The target is a bromodomain of Bromodomain-containing factor 2 from Saccharomyces cerevisiae. The site spans helices and loops, mixing hydrophobic side chains with polar and charged ones.

Target sequence: EAEELPPHQSKYLLSSIKATKRLKDARPFLKPVDPIALNIPHYFNYVQTPMDLSLIETKLQGNVYHSVEQVTSDFKTMVDNCLNFNGPESSISSMAKRIQKYFEKKLSAM

Starting minibinder, 79 residues: MDKMYLLAISVREPERYSPEENHERARRVLEELGLDPHGSSGGSPQATIIPPIEEPLSEEQQRIIEENSGELSVRIVEV

The predicted pose of the binder on its target:
């Protein structure tokens, strides 16, 4: 059976996600994409694994991650979803890349 | 926390046009709206999500959307 993250790592990751959520660039990523509200019904043709910062936070609070790599994988999925749907050169994808760099910097200080 | 608005732009009847044509249909209107006109070959050919804006759309921007409503759908959600 895989173990939970050590408490000090889990606490640091949670703090880092919360700090990331306060960034202005994080605003589009605070909640799940709602394809109905946005009238983008083909969204799930491009995104098979929806991910957002609230879900990562909830998973950290629920102790479901077994490694730091699982957290970074979810974060990368969130960013890649944005790049796949909107294109890597779009302004919203630039926002996604900037919050990813921010989070990676937080991780390097761990 | 200041209000921000997320916009999604969708071309109508995307299957009648090539992906390049659909990107140009959206790009033209986005440019007229003064919004980011960029799309890339890696993104959806029929819809794009615009980075959040901090101010409501102006009367001129609303008029442009209305004039193009036969070609584009625009949805706005507060975030």
């Amino acid at each position: 059976e895989a173990e939970e993250l050590p408490p000090h790592q889990s606490k640091y990751l949670l703090s880092s996600i919360k700090a990331t959520k306060r960034l202005k660039d994080a605003r589009p990523f605070l909640k799940p994409v709602d394809p109905i509200a946005l009238n983008i019904p083909h969204y799930f043709n491009y995104v098979q694994t929806p991910m957002d910062l609230s879900l990562i936070e909830t998973k950290l609070q629920g102790n479901v991650y077994h490694s730091v790599e699982q957290v970074t994988s979810d974060f990368k999925t969130m960013v890649d979803n944005c790049l796949n749907f909107n294109g890597p050169e779009s302004s919203i994808s630039s926002m996604a890349k900037r919050i990813q760099k921010y989070f990676e910097k937080k991780l390097s200080a761990m | 926390m200041d209000k921000m608005y997320l916009l999604a732009i969708s071309v109508r009847e995307p299957e009648r046009y090539s992906p390049e044509e659909n990107h140009e249909r959206a790009r033209r209107v986005l440019e007229e709206l003064g919004l980011d006109p960029h799309g890339s070959s890696g993104g959806s050919p029929q819809a794009t999500i615009i980075p959040p804006i901090e101010e409501p759309l102006s009367e001129e921007q609303q008029r442009i959307i209305e004039e193009n409503s036969g070609e584009l759908s625009v949805r706005i959600v507060e975030v």

All structures and outcomes here come from computation, and none was measured experimentally. Each step makes substitutions in the binder and is compared with the working design, the best one so far.

## Step 1

Q: What follows from G to P at position 43, S to P at position 44 and E to D at position 54, all in loops?

A: Predicted affinity is about level, and the working design stays. The binder shifts, and position 44 trades its backbone hydrogen bond with target F85 for one with target H42. The shorter D54 loses the salt bridge to target K24, but binder D2 picks it up, which may compensate.

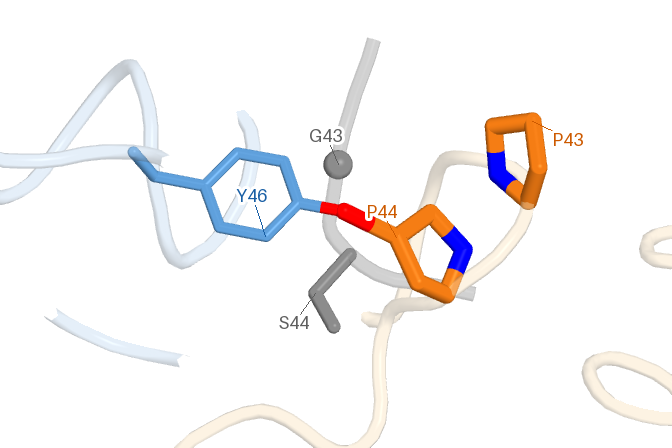
S to P at position 44 and G to P at position 43 near target Y46, with old side chains gray, new ones orange and target residues blue. Dashes in these pictures mark polar contacts in a single prediction; a bond that most other predictions lack is treated as absent in the text.

## Step 2

Q: How does the binder fare with Q to S at loop position 46, plus A to G at position 47 and I to R at position 49 in strand 2?

A: It comes out far behind in the prediction, with no reliable placement, and is dropped. Binder I49 normally rests against target I40, F85 and I92. A charged arginine probably suits that hydrophobic patch poorly, though the other substitutions may contribute.

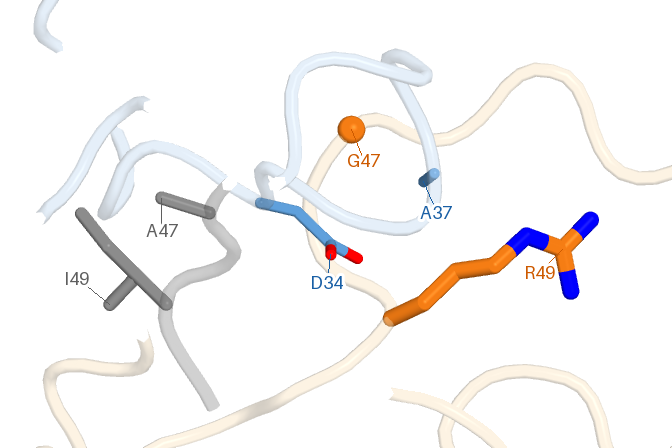
I to R at position 49 and A to G at position 47, with target D34 and A37.

## Step 3

Q: What about G to A at position 43, E to Y at position 54 and, in strand 3, V to W at position 77?

A: Predicted affinity falls, so none is kept. A43 gains contact with target N86, but neighbouring binder S44 loses its backbone hydrogen bond to target F85. Y54 touches target K24 without the former salt bridge, and the bulky W77 keeps target L38 but loses A37. The lost polar interactions may outweigh the new packing.

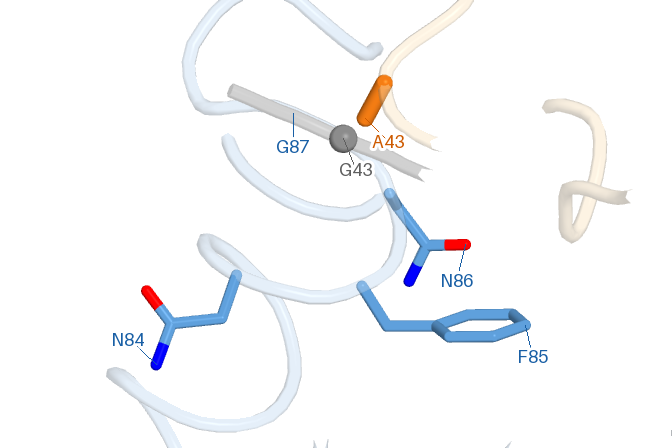
G to A at position 43, with target N84, F85, N86 and G87.

## Step 4

Q: What is the effect of I to T at position 49, E to Q at position 54 and, in strand 3, R to W at position 75?

A: This is expected to be a much weaker binder and is discarded. Its position on the target is uncertain. Plausibly, threonine offers the hydrophobic patch too little, glutamine lacks the charge to pair with target K24, or tryptophan fits poorly beside target L38 and N39.

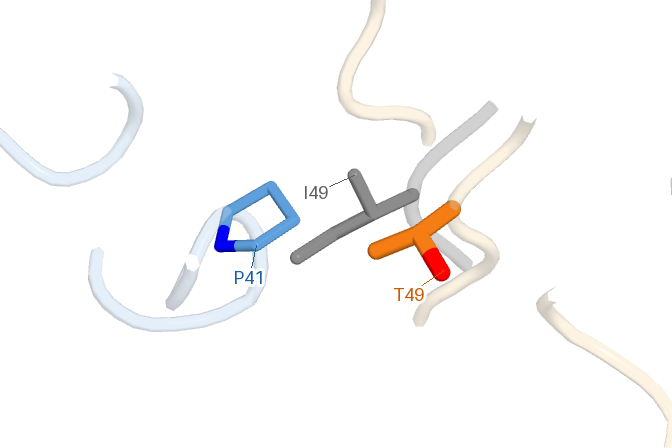
I to T at position 49, with target P41.

## Step 5

Q: What happens with S to A at position 40 and S to P at position 69, both in loops?

A: The prediction is roughly a tie, leaving the working design in place. Neither position holds a lasting contact before or after. Elsewhere, binder A47 gains packing against target F85 while binder I49 loses it, among shifts that may cancel.

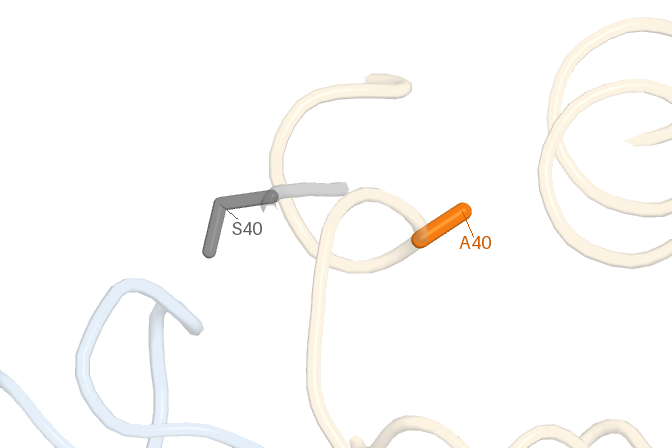
S to A at position 40, with no target residue close enough to draw.

## Step 6

Q: How do G to S at loop position 39 and T to V at position 48 in strand 2 affect the design?

A: Predicted affinity rises, and both enter the working design. S39 now grazes target N86, S90 and S91, while position 48 loses its faint contact with N86. Binder I49 also loses its backbone hydrogen bond to target N86. Valine generally suits strands, but the contacts do not explain the gain.

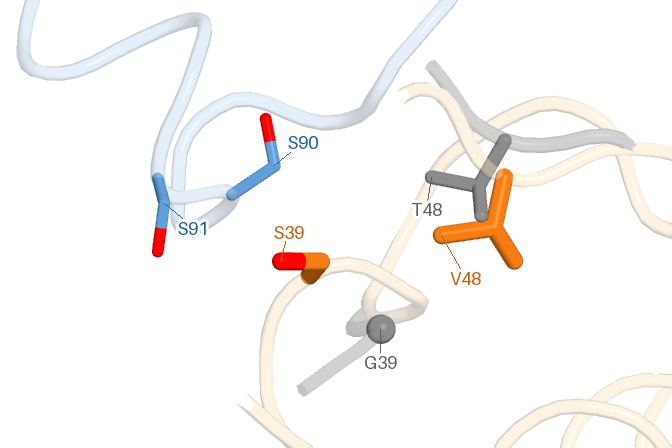
G to S at position 39 and T to V at position 48, with target S90 and S91.

## Step 7

Q: What comes of H to N at loop position 38, A to G at position 47 and R to K at position 75?

A: The variant comes out ahead in the prediction and becomes the working design. Positions 38 and 47 go from marginal contacts to hydrogen bonds: N38 with the backbone of target E89, and the G47 backbone with target H42. K75 preserves the packing against target L38 and N39. Binder I49 additionally reaches target V33 and L38 and regains its bond to N86, suggesting that strand 2 sits more snugly.

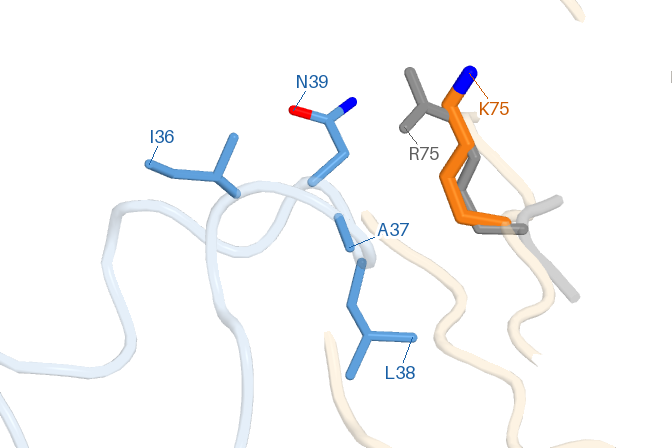
R to K at position 75, with target I36, A37, L38 and N39.

## Step 8

Q: What results from M to E at position 1, the binder's N terminus, and I to V at position 49?

A: Predicted affinity hardly moves, and neither is adopted. Position 1 stays out of the interface. The smaller V49 loses all of isoleucine's steady contacts, which makes the tie surprising. New packing of binder M4 against target P28 and M95 may offset some of the loss.

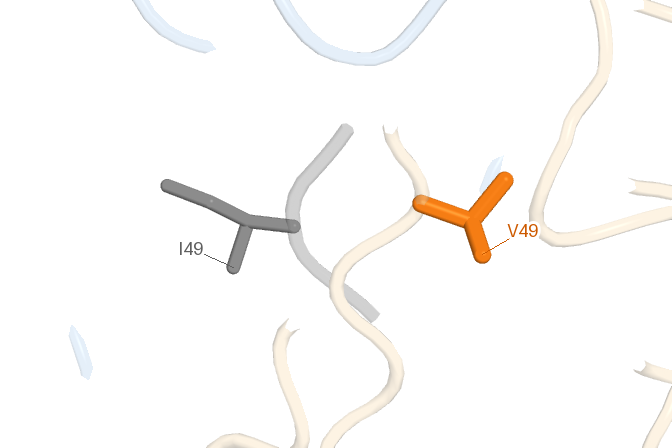
I to V at position 49, with no target residue near enough to show.

## Step 9

Q: Where do D to Y at loop position 2, P to I at loop position 45 and K to L at position 75 leave the design?

A: It lands far behind in the prediction and is set aside. In the working design, the D2 backbone bonds to target R27, P45 brushes target Y46, and K75 lies against target L38 and N39. The variant has no dependable binding arrangement, so the cause is unresolved.

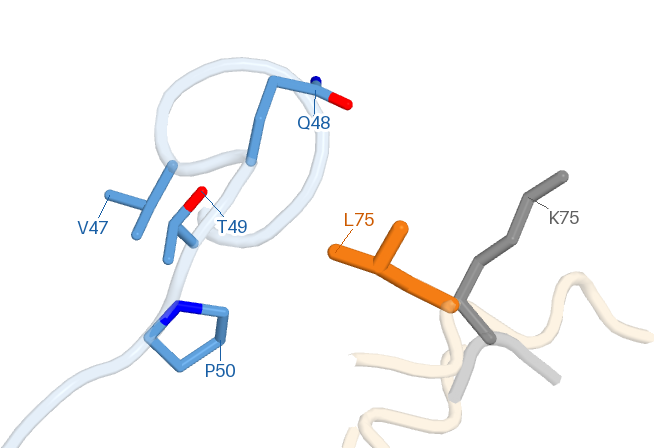
K to L at position 75, with target V47, Q48, T49 and P50.

## Step 10

Q: What happens with S to L at position 40 and S to P at position 69?

A: Predicted affinity falls steeply, and the pair is rejected. The binder can no longer be placed with confidence. Neither serine has a steady hold on the target, so contacts offer no explanation.

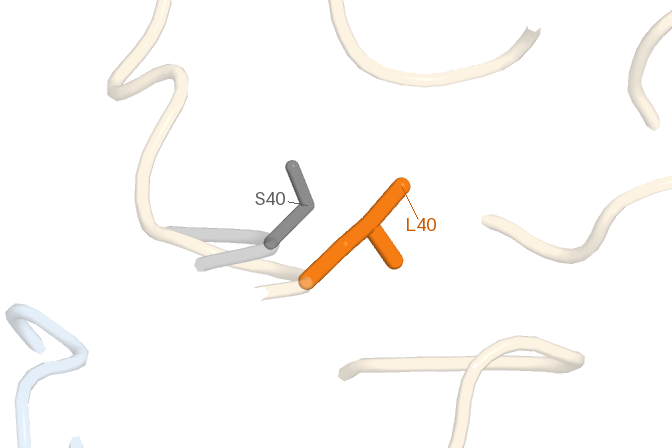
S to L at position 40, with no target residue within drawing range.

## Step 11

Q: What follows from K to D at position 3, G to N at position 43 and I to S at position 50, all in loops?

A: A much weaker binder is expected, so the working design stands. The original residues only skim the target: K3 at target R27, G43 at target F85 to G87, and I50 at target I92. Altered charge or loop shape could matter, but the variant's placement is too uncertain to tell.

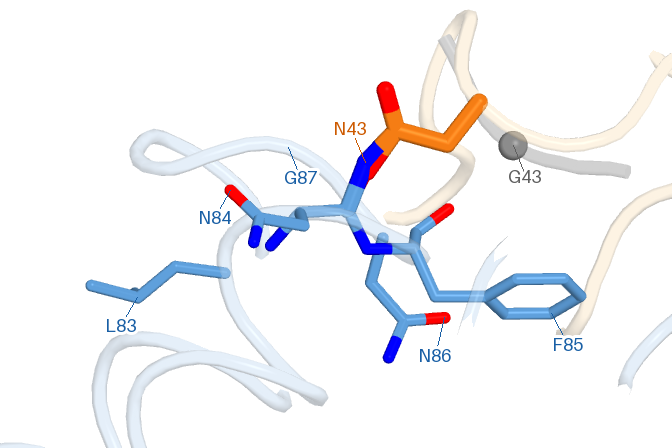
G to N at position 43, with target L83 through G87.

## Step 12

Q: How does the binder fare with M to F at position 4 in strand 1, S to L at position 40 and S to G at position 73 in strand 3?

A: Predicted affinity rises sharply, and all three join the working design. F4 keeps methionine's contact with target R27 and adds target L30, while binder E54 gains a salt bridge to R27. L40 makes no lasting contact, G73 gives up the hydrogen bond to target N39, and binder D2 and V79 lose their backbone bonds to target R27. An aromatic ring against arginine and leucine is a plausible source of the gain, though it is not tested alone.

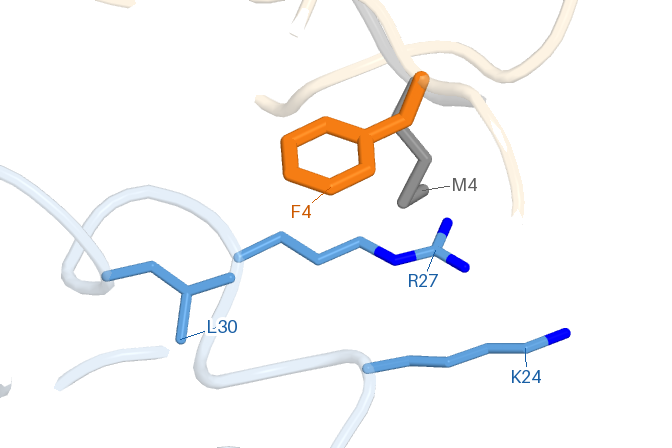
M to F at position 4, with target K24, R27 and L30.

## Step 13

Q: What about A to W at position 8 in strand 1 and G to V at position 43?

A: The variant trails far behind in the prediction, lacks a clear placement and is not kept. The small A8 sits against target L38, where tryptophan may not fit. Valine could also strain the loop beside target F85 to G87.

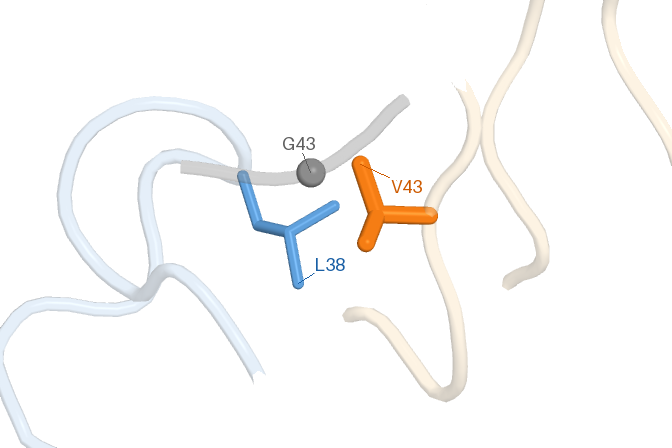
G to V at position 43, with target L38.

## Step 14

Q: What is the effect of N to H at position 38 and G to A at position 47, restoring the starting residues?

A: Predicted affinity falls a long way, so N38 and G47 remain. H38 exchanges packing against target S90 for a hydrogen bond to target S91. A47 loses the backbone bond to target H42, while binder S44 and Q46 lose hydrogen bonds to target H42 and Y46, respectively. The added methyl group may disturb this network, although H38 could share responsibility.

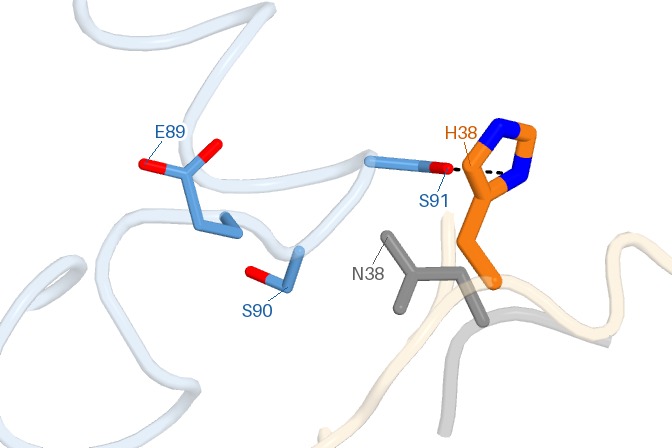
N to H at position 38, with target E89, S90 and S91.

## Step 15

Q: What comes of Q to L at position 46, V to T at position 48 and E to D at position 54?

A: Expected binding is about the same, and the working design is retained. L46 still lies against target H42 but cannot hydrogen-bond to target Y46, which binder S44 now does. T48 touches target F85 as well as N86, and D54 keeps the salt bridges to target K24 and R27. Preserved charge and packing probably account for the tie.

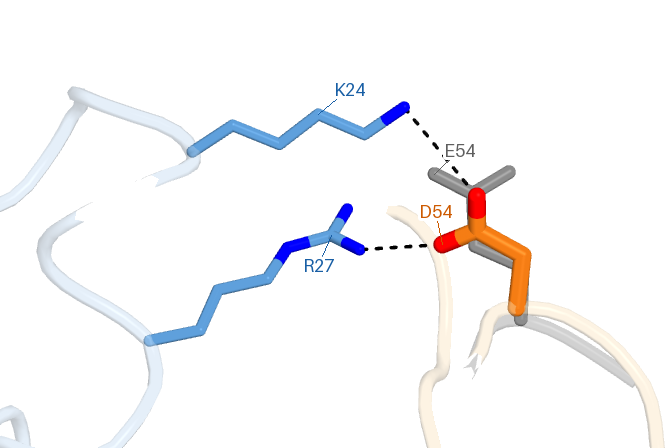
E to D at position 54, with target K24 and R27.

## Step 16

Q: What results from A to P at position 26 in helix 1, Q to G at position 46 and I to M at position 49?

A: The result is expected to be a far weaker binder, has no trustworthy placement and is dropped. A26 has no steady target contact, but proline may break its helix. Glycine removes the side chain that meets target H42 and Y46, and flexible methionine may fit the hydrophobic patch less well than isoleucine.

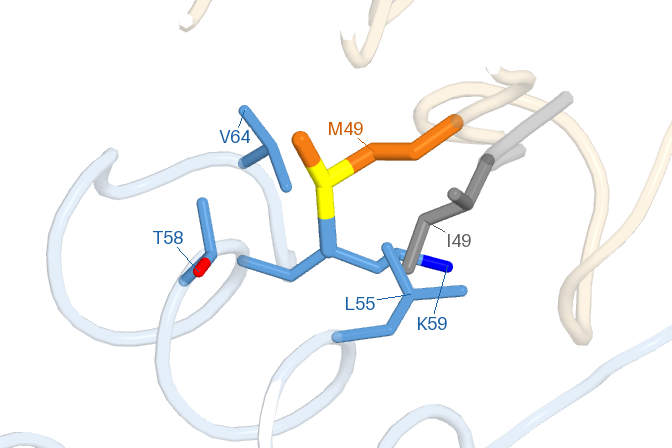
I to M at position 49, with target L55, T58, K59 and V64.

## What the target wants

The best design comes from step 12, carries the substitutions of steps 6 and 7 too, and finishes far ahead of the start in the prediction.

Final sequence: MDKFYLLAISVREPERYSPEENHERARRVLEELGLDPNSLSGGSPQGVIIPPIEEPLSEEQQRIIEENSGELGVKIVEV

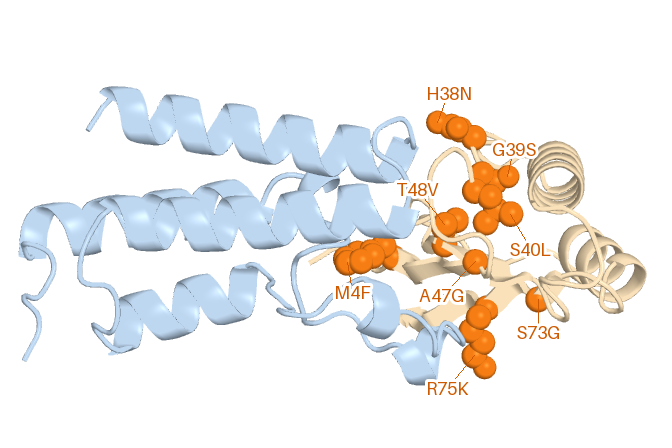
The final complex, with the target pale blue, the binder pale orange and side chains that differ from the start as orange spheres.

The predictions favor a hydrophobic centre, with binder I49 against target V33, L38, I40, F85 and I92, and binder P51 and P52 against target M95. Beside it, they favor binder S44 and a small G47 hydrogen-bonding to target H42, together with binder N38 near target S90. On one flank they favor aromatic F4 against target R27 and L30, and an acidic residue at position 54 facing target K24 and R27. On the other, binder A8, K75 and V77 cover target L38 without bulky rings.

The predictions disfavor combinations that put arginine, threonine or methionine at binder position 49, tryptophan at 8, 75 or 77, alanine, asparagine or valine at 43, or proline in helix 1. Because every step changes several residues, each of these preferences remains an inference.